User: The target is a DUF1033 family protein from Abyssicoccus albus, and the binder is an antibody Fv. I want to learn what makes the binder better against this target. Here are the sequences, with residues numbered sequentially along each chain.
Target: MGYQICIIKSDFEGWFLFDDWKDYIIHSTEVISDMDRFIDIYQSLYTQYSKCRNQIKIGEYDILSMSNPKEVTYCESCEEDLQIYYSFIILKDNDVCNSPVNLSGII
Starting Fv, VH and VL: VH: EVQLVESGGGLVQPGGSLRLSCAASGYTYKNVFDHWVRQAPGKGLEWVGYNNPFVRDENYNEKFKGRFTISSDKSKNTAYLQMNSLRAEDTAVYYCSRIIFYLGLEYWGQGTLVTVSS VL: DIQMTQSPSSLSASVGDRVTITCRASQAVYEFLAWYQQKPGKAPKLLIYSASSLHTGVPSRFSGSGSGTDFTLTISSLQPEDFATYYCQEYFIRTFTFGQGTKVEIK
How does this design sit?

Expert: Both antibody chains touch the target. No structure or change in affinity here was measured; all of them are computed, and whether any of these designs really binds is unknown. In the model, VH covers the stretch from target D23 to I26. K30 forms a salt bridge with D23, N31 hydrogen-bonds to the backbone of D23 and I25, and F33, V55 and Y102 all pack on I26. F54 rests on D23 and Y24, while R56 reaches T73 and the backbone of Y74. VL covers the neighbouring helices and a loop. Its E31 pairs with target R37, Y30 and F32 pack around I41, S50 lies against E30, and I93 sits among L45, Q48 and Y49.

User: Start with that last one. What happens with VL I93W?

Expert: I93 is in CDR-L3, and its greasy side chain packs on target L45, Q48 and Y49. With tryptophan there, predicted affinity decreases sharply, so the template stays as it was. The model no longer places the complex reliably, which leaves no new contacts to read. Tryptophan is much larger than isoleucine, and the likely problem is that this spot lacks room for it.

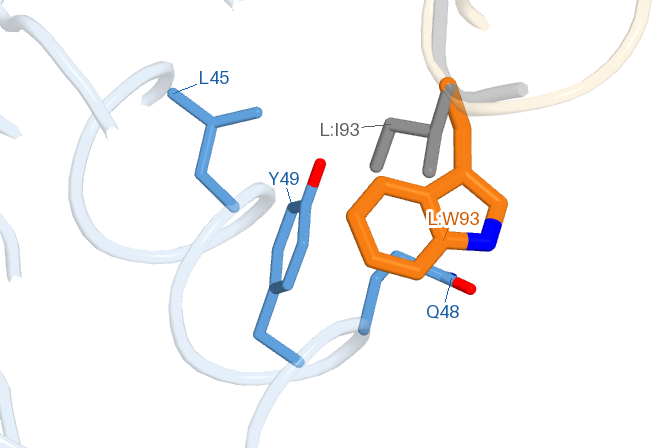
VL I93W laid onto the template's pose, with the old side chain in gray, the new one in orange and target residues L45, Q48 and Y49 in blue. Dashes in these pictures mark polar contacts in a single prediction; the discussion ignores those that don't recur across predictions.

User: Now VH I99R, in CDR-H3. What did the isoleucine do?

Expert: Very little: I99 has no lasting contact with the target. Predicted affinity increases with arginine, and this variant becomes the template. R99 only grazes target I26, so the contacts don't account for the gain. One possibility is charge, since the target has more acidic residues than basic ones and may favor a positive side chain nearby.

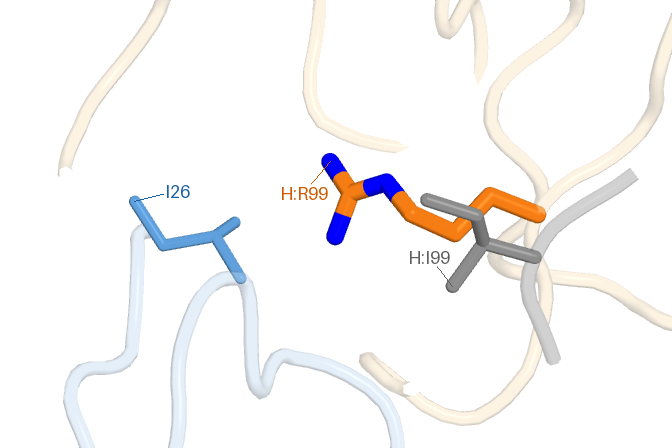
VH I99R beside target residue I26.

User: On that template, take two neighbours in CDR-L3 together: VL Y91R and F92Y.

Expert: Y91 lightly touches target H27, and the backbone of F92 hydrogen-bonds to the same histidine. Predicted affinity falls a long way, and the mutations are not kept. The variant has no dependable modelled pose, so its contacts are unknown. Swapping an aromatic ring for a charged chain at 91 may disturb the loop, but the pair was tried together and neither mutation can be singled out.

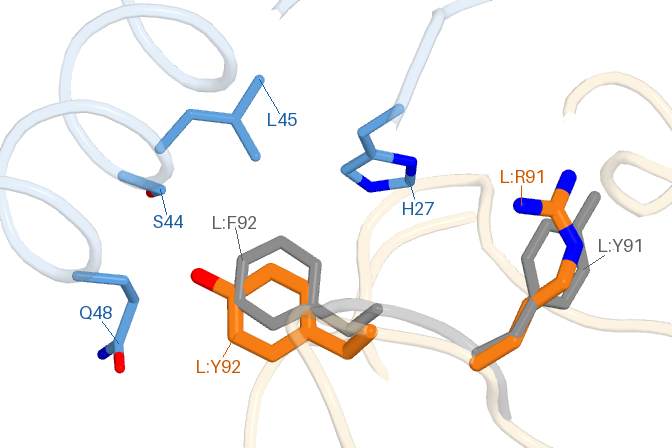
VL Y91R and F92Y laid onto the template's pose, near target residues H27, S44, L45 and Q48.

User: What about VH V55K combined with R99N?

Expert: V55, in CDR-H2, packs on target K9 and I26, and its backbone hydrogen-bonds to K9. R99 is the recent arginine that just brushes I26. Together the mutations bring a large decrease in predicted affinity, and the template is unchanged. Neither new residue can be placed with any certainty. Lysine at 55 would put a positive charge close to K9, also positive, which is a plausible cost; how much the loss of R99 adds is unclear.

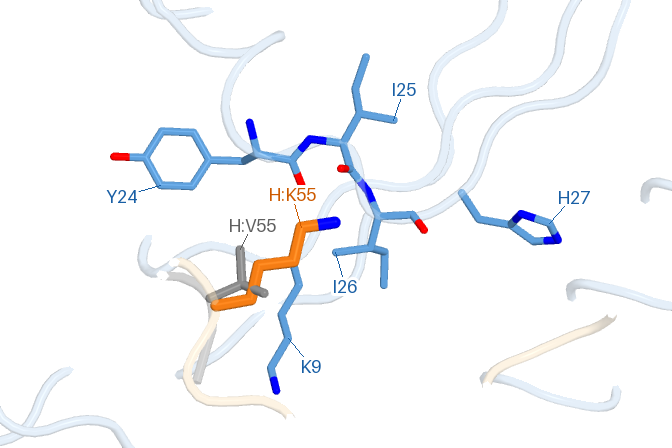
VH V55K laid onto the template's pose, near target residues K9, Y24, I25, I26 and H27.

User: Next, one mutation in each chain: VH F33A and VL S50K.

Expert: F33 in CDR-H1 lays its ring on target I26, and S50 in CDR-L2 packs on E30. Predicted affinity decreases heavily, so both positions revert. The model gives no trustworthy pose for the variant. Alanine is too small to replace the ring's greasy surface, which may explain part of the loss. Lysine near E30 looks reasonable on charge alone, so its share remains open.

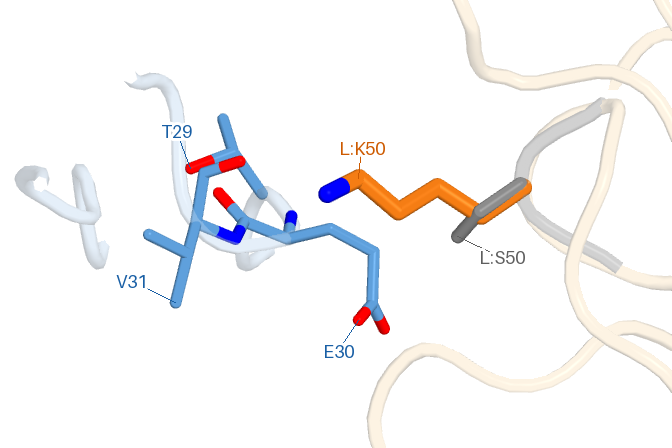
VL S50K laid onto the template's pose, near target residues T29, E30 and V31.

User: Try VH Y102S with VL I93V.

Expert: Y102, in CDR-H3, packs on target I25 and I26 and hydrogen-bonds to the backbone of I25. I93 still packs on L45, Q48 and Y49. This time predicted affinity increases, and both mutations go into the template. S102 now hydrogen-bonds to target S28, while V93 keeps Q48 and Y49 but gives up L45. Elsewhere, VH D57 gains a salt bridge with K9. A small polar residue suits a serine partner, though the gain belongs to the pair and can't be divided.

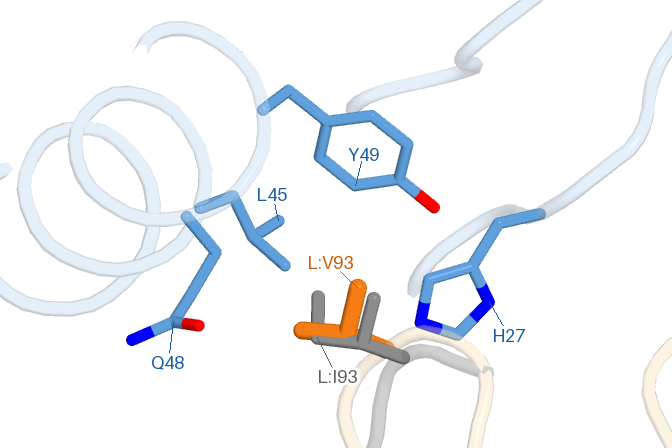
VL I93V near target residues H27, L45, Q48 and Y49.

User: With that as the template, what do VH R99Q and VL F92Y do?

Expert: R99 still only skims target I26. F92 now packs on S44, L45 and Q48 as well as making its backbone hydrogen bond to H27. The variant's predicted affinity drops steeply, and the template holds. Its pose is too uncertain to show what replaced those contacts. Glutamine removes the positive charge at 99, which may matter, but the tyrosine arrived at the same time.

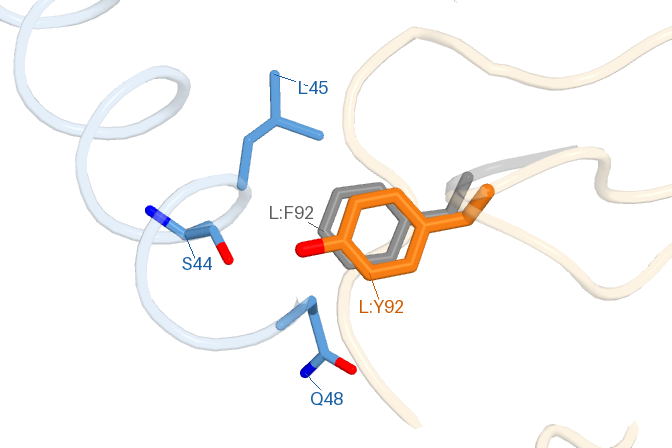
VL F92Y laid onto the template's pose, near target residues S44, L45 and Q48.

User: And VH L103P with VL F32Q?

Expert: L103, in CDR-H3, makes no steady contact with the target, whereas F32, in CDR-L1, packs on H27 and T29. Here too there is a severe decrease in predicted affinity, and neither mutation is carried forward. No reliable binding pose emerges. Glutamine lacks the aromatic surface that phenylalanine offers H27, a likely cost, although proline may also have reshaped its own loop.

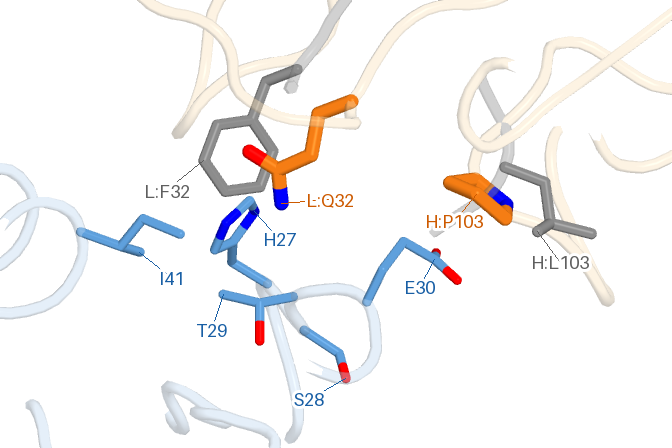
VH L103P and VL F32Q near target residues H27, S28, T29, E30 and I41.

User: Two VH mutations next: F33G and R56K.

Expert: F33 covers target I26. R56, in CDR-H2, hydrogen-bonds through its side chain to T73 and the backbone of Y74, and through its own backbone to K9. Predicted affinity decreases by a wide margin, so the template keeps F33 and R56. G33 touches nothing steadily. K56 retains the bonds to K9 and T73 but loses the one to Y74, N31 no longer packs on D23, and S102 loses its bond to S28. Glycine has no side chain to cover I26, which probably hurts, but the lysine could contribute too.

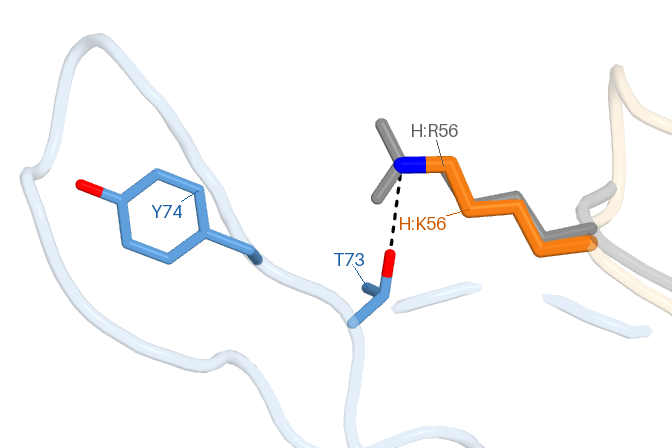
VH R56K near target residues T73 and Y74.

User: Then a gentler pair: VH F33Y and VL S50T.

Expert: F33 is still on target I26, and S50 both packs on and hydrogen-bonds to E30. Even these modest changes give a large decrease in predicted affinity, and they are dropped. The resulting pose can't be relied on. Tyrosine keeps the ring but adds a polar hydroxyl, which may fit poorly beside greasy I26; the threonine could equally be at fault.

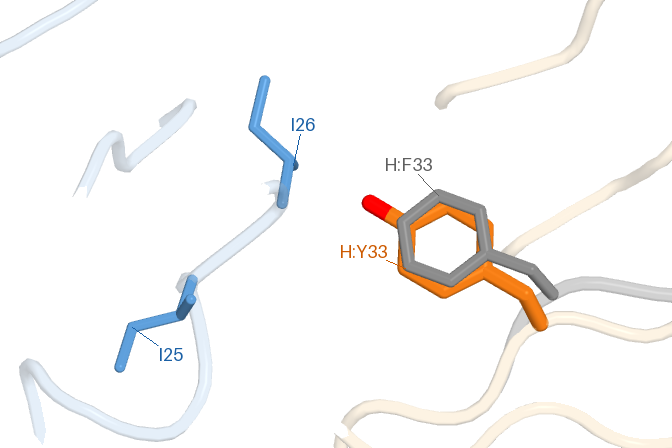
VH F33Y near target residues I25 and I26.

User: What about VH N31S with VL S50R?

Expert: N31, in CDR-H1, packs on target D23 and hydrogen-bonds to the backbone of D23 and I25, while S50 holds E30. Predicted affinity plunges, leaving the template in place. The new contacts can't be determined, as the model doesn't settle on a pose. Serine is shorter than asparagine and may not reach both partners. Arginine's charge should suit E30, so the contacts give no clear reason to blame it.

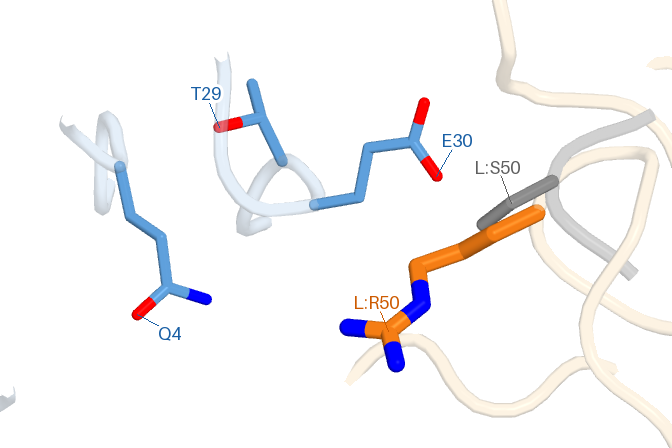
VL S50R near target residues Q4, T29 and E30.

User: Now VH L103Y and VL Y49E.

Expert: L103 has no steady contact. Y49, a framework residue, lightly touches target E30. Predicted affinity decreases strongly, and the template stays. Y103 does gain contacts, packing on H27 and S28 and hydrogen-bonding to the backbone of S28, but E49 has no steady contact at all. A negative side chain facing negative E30 is a likely penalty, and it shows that added contacts at one position don't guarantee a better variant.

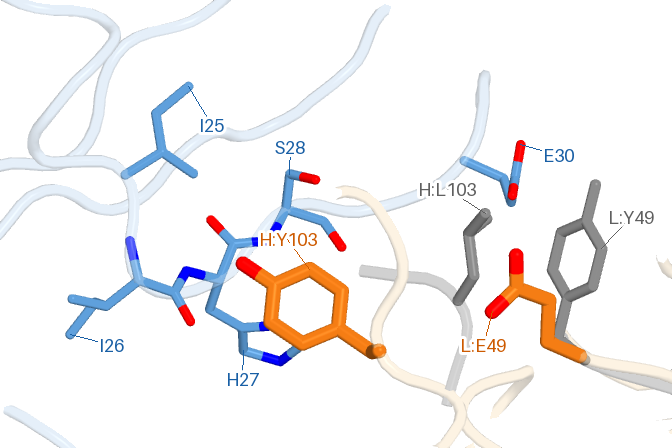
VH L103Y and VL Y49E near target residues I25, I26, H27, S28 and E30.

User: Consider VH D57F by itself.

Expert: D57, in CDR-H2, packs on target K9 and forms a salt bridge with it. With phenylalanine, predicted affinity decreases markedly, so D57 remains. F57 packs on I26 instead, and V55 gains a backbone hydrogen bond to K9, but R56 loses its bond to the backbone of Y74. The likely reason is the loss of a negative charge beside a lysine, which greasy contact doesn't repay.

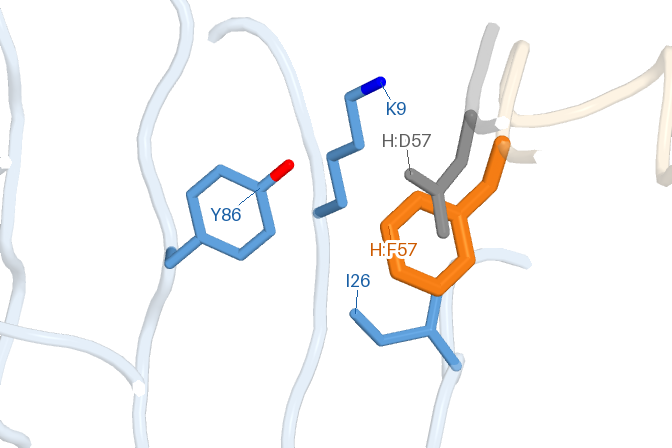
VH D57F near target residues K9, I26 and Y86.

User: What do VL S53K and F92Y do together?

Expert: S53, in CDR-L2, has no steady contact, and F92 packs on target S44, L45 and Q48 while its backbone bonds to H27. Predicted affinity increases, making this variant the template. K53 packs on E30. Y92 keeps the backbone bond to H27 and the packing on Q48, and adds a hydrogen bond to S44; VL F32 picks up L45. There are losses as well: D57's salt bridge with K9, Y30's hydrogen bond to S44 and S50's to E30. Lysine's charge suits E30, a plausible source of the gain, but the pair isn't separated.

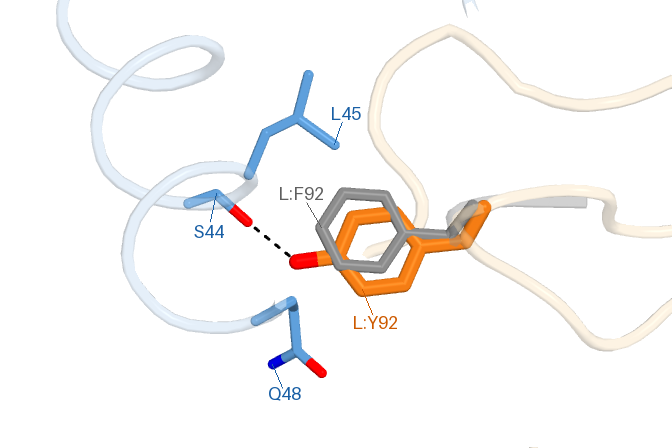
VL F92Y near target residues S44, L45 and Q48.

User: With that salt bridge gone from the template, what does VH D57F do?

Expert: D57 now only grazes target K9, so less seems to be at stake. Yet predicted affinity again decreases greatly, and D57 stays. This variant has no pose worth reading. The aspartate's charge may still help near K9 without a formed salt bridge, though the contacts alone don't explain so large a loss.

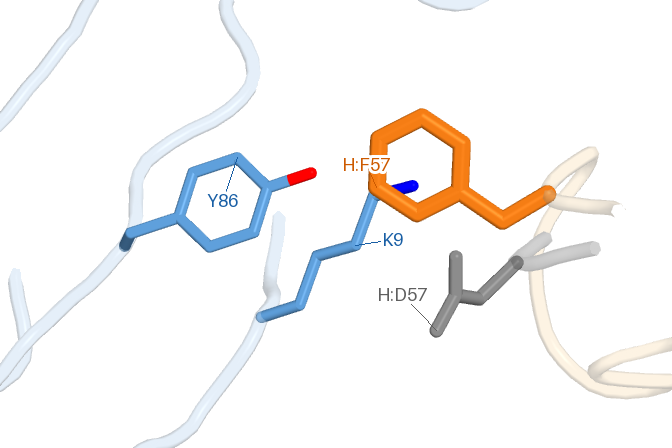
VH D57F laid onto the template's pose, near target residues K9 and Y86.

User: Which design is the best overall, and how does it compare with the start?

Expert: It is the template carrying VH I99R and Y102S with VL S53K, F92Y and I93V. Its predicted affinity is much higher than the starting design's.
Best Fv, VH and VL: VH: EVQLVESGGGLVQPGGSLRLSCAASGYTYKNVFDHWVRQAPGKGLEWVGYNNPFVRDENYNEKFKGRFTISSDKSKNTAYLQMNSLRAEDTAVYYCSRRIFSLGLEYWGQGTLVTVSS VL: DIQMTQSPSSLSASVGDRVTITCRASQAVYEFLAWYQQKPGKAPKLLIYSASKLHTGVPSRFSGSGSGTDFTLTISSLQPEDFATYYCQEYYVRTFTFGQGTKVEIK

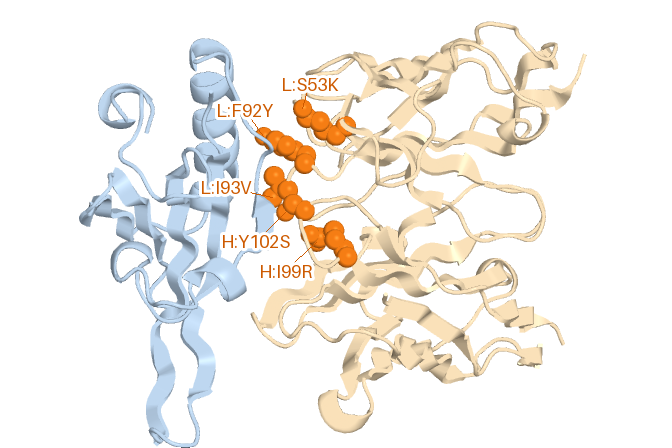
The whole modelled complex, with the target in pale blue, the binder in pale orange and the side chains that differ from the start as orange spheres.

User: So what does this target want from a binder?

Expert: On VH, the predictions favor keeping F33 as a greasy aromatic on target I26: alanine, glycine and tyrosine all came with large losses, though always beside another mutation. They favor N31 for the backbone of D23 and I25, and a small greasy V55 rather than a lysine near K9, with the same doubt. D57 has firmer support, since replacing it alone fails on two templates; an acidic residue is favored near K9. Arginine at 99 helps by itself, for reasons the contacts don't show, and serine at 102 fits beside S28 in a variant that improved.

On VL, position 93 favors a modest greasy side chain against Q48 and Y49, and tryptophan there is best avoided. F32 looks valuable as an aromatic on H27. Y92 is acceptable alongside K53, but variants pairing it with Y91R or R99Q lost heavily. Near E30, the predictions favor lysine at 53, serine at 50 and no acid at 49. Positive charge isn't welcome everywhere around E30, as the variants with lysine or arginine at 50 fell sharply, though each had a second mutation.

K30 facing D23, F54 on D23 and Y24, and E31 facing R37 also carry the modelled interface. They were never mutated, so their importance is inferred from contacts alone.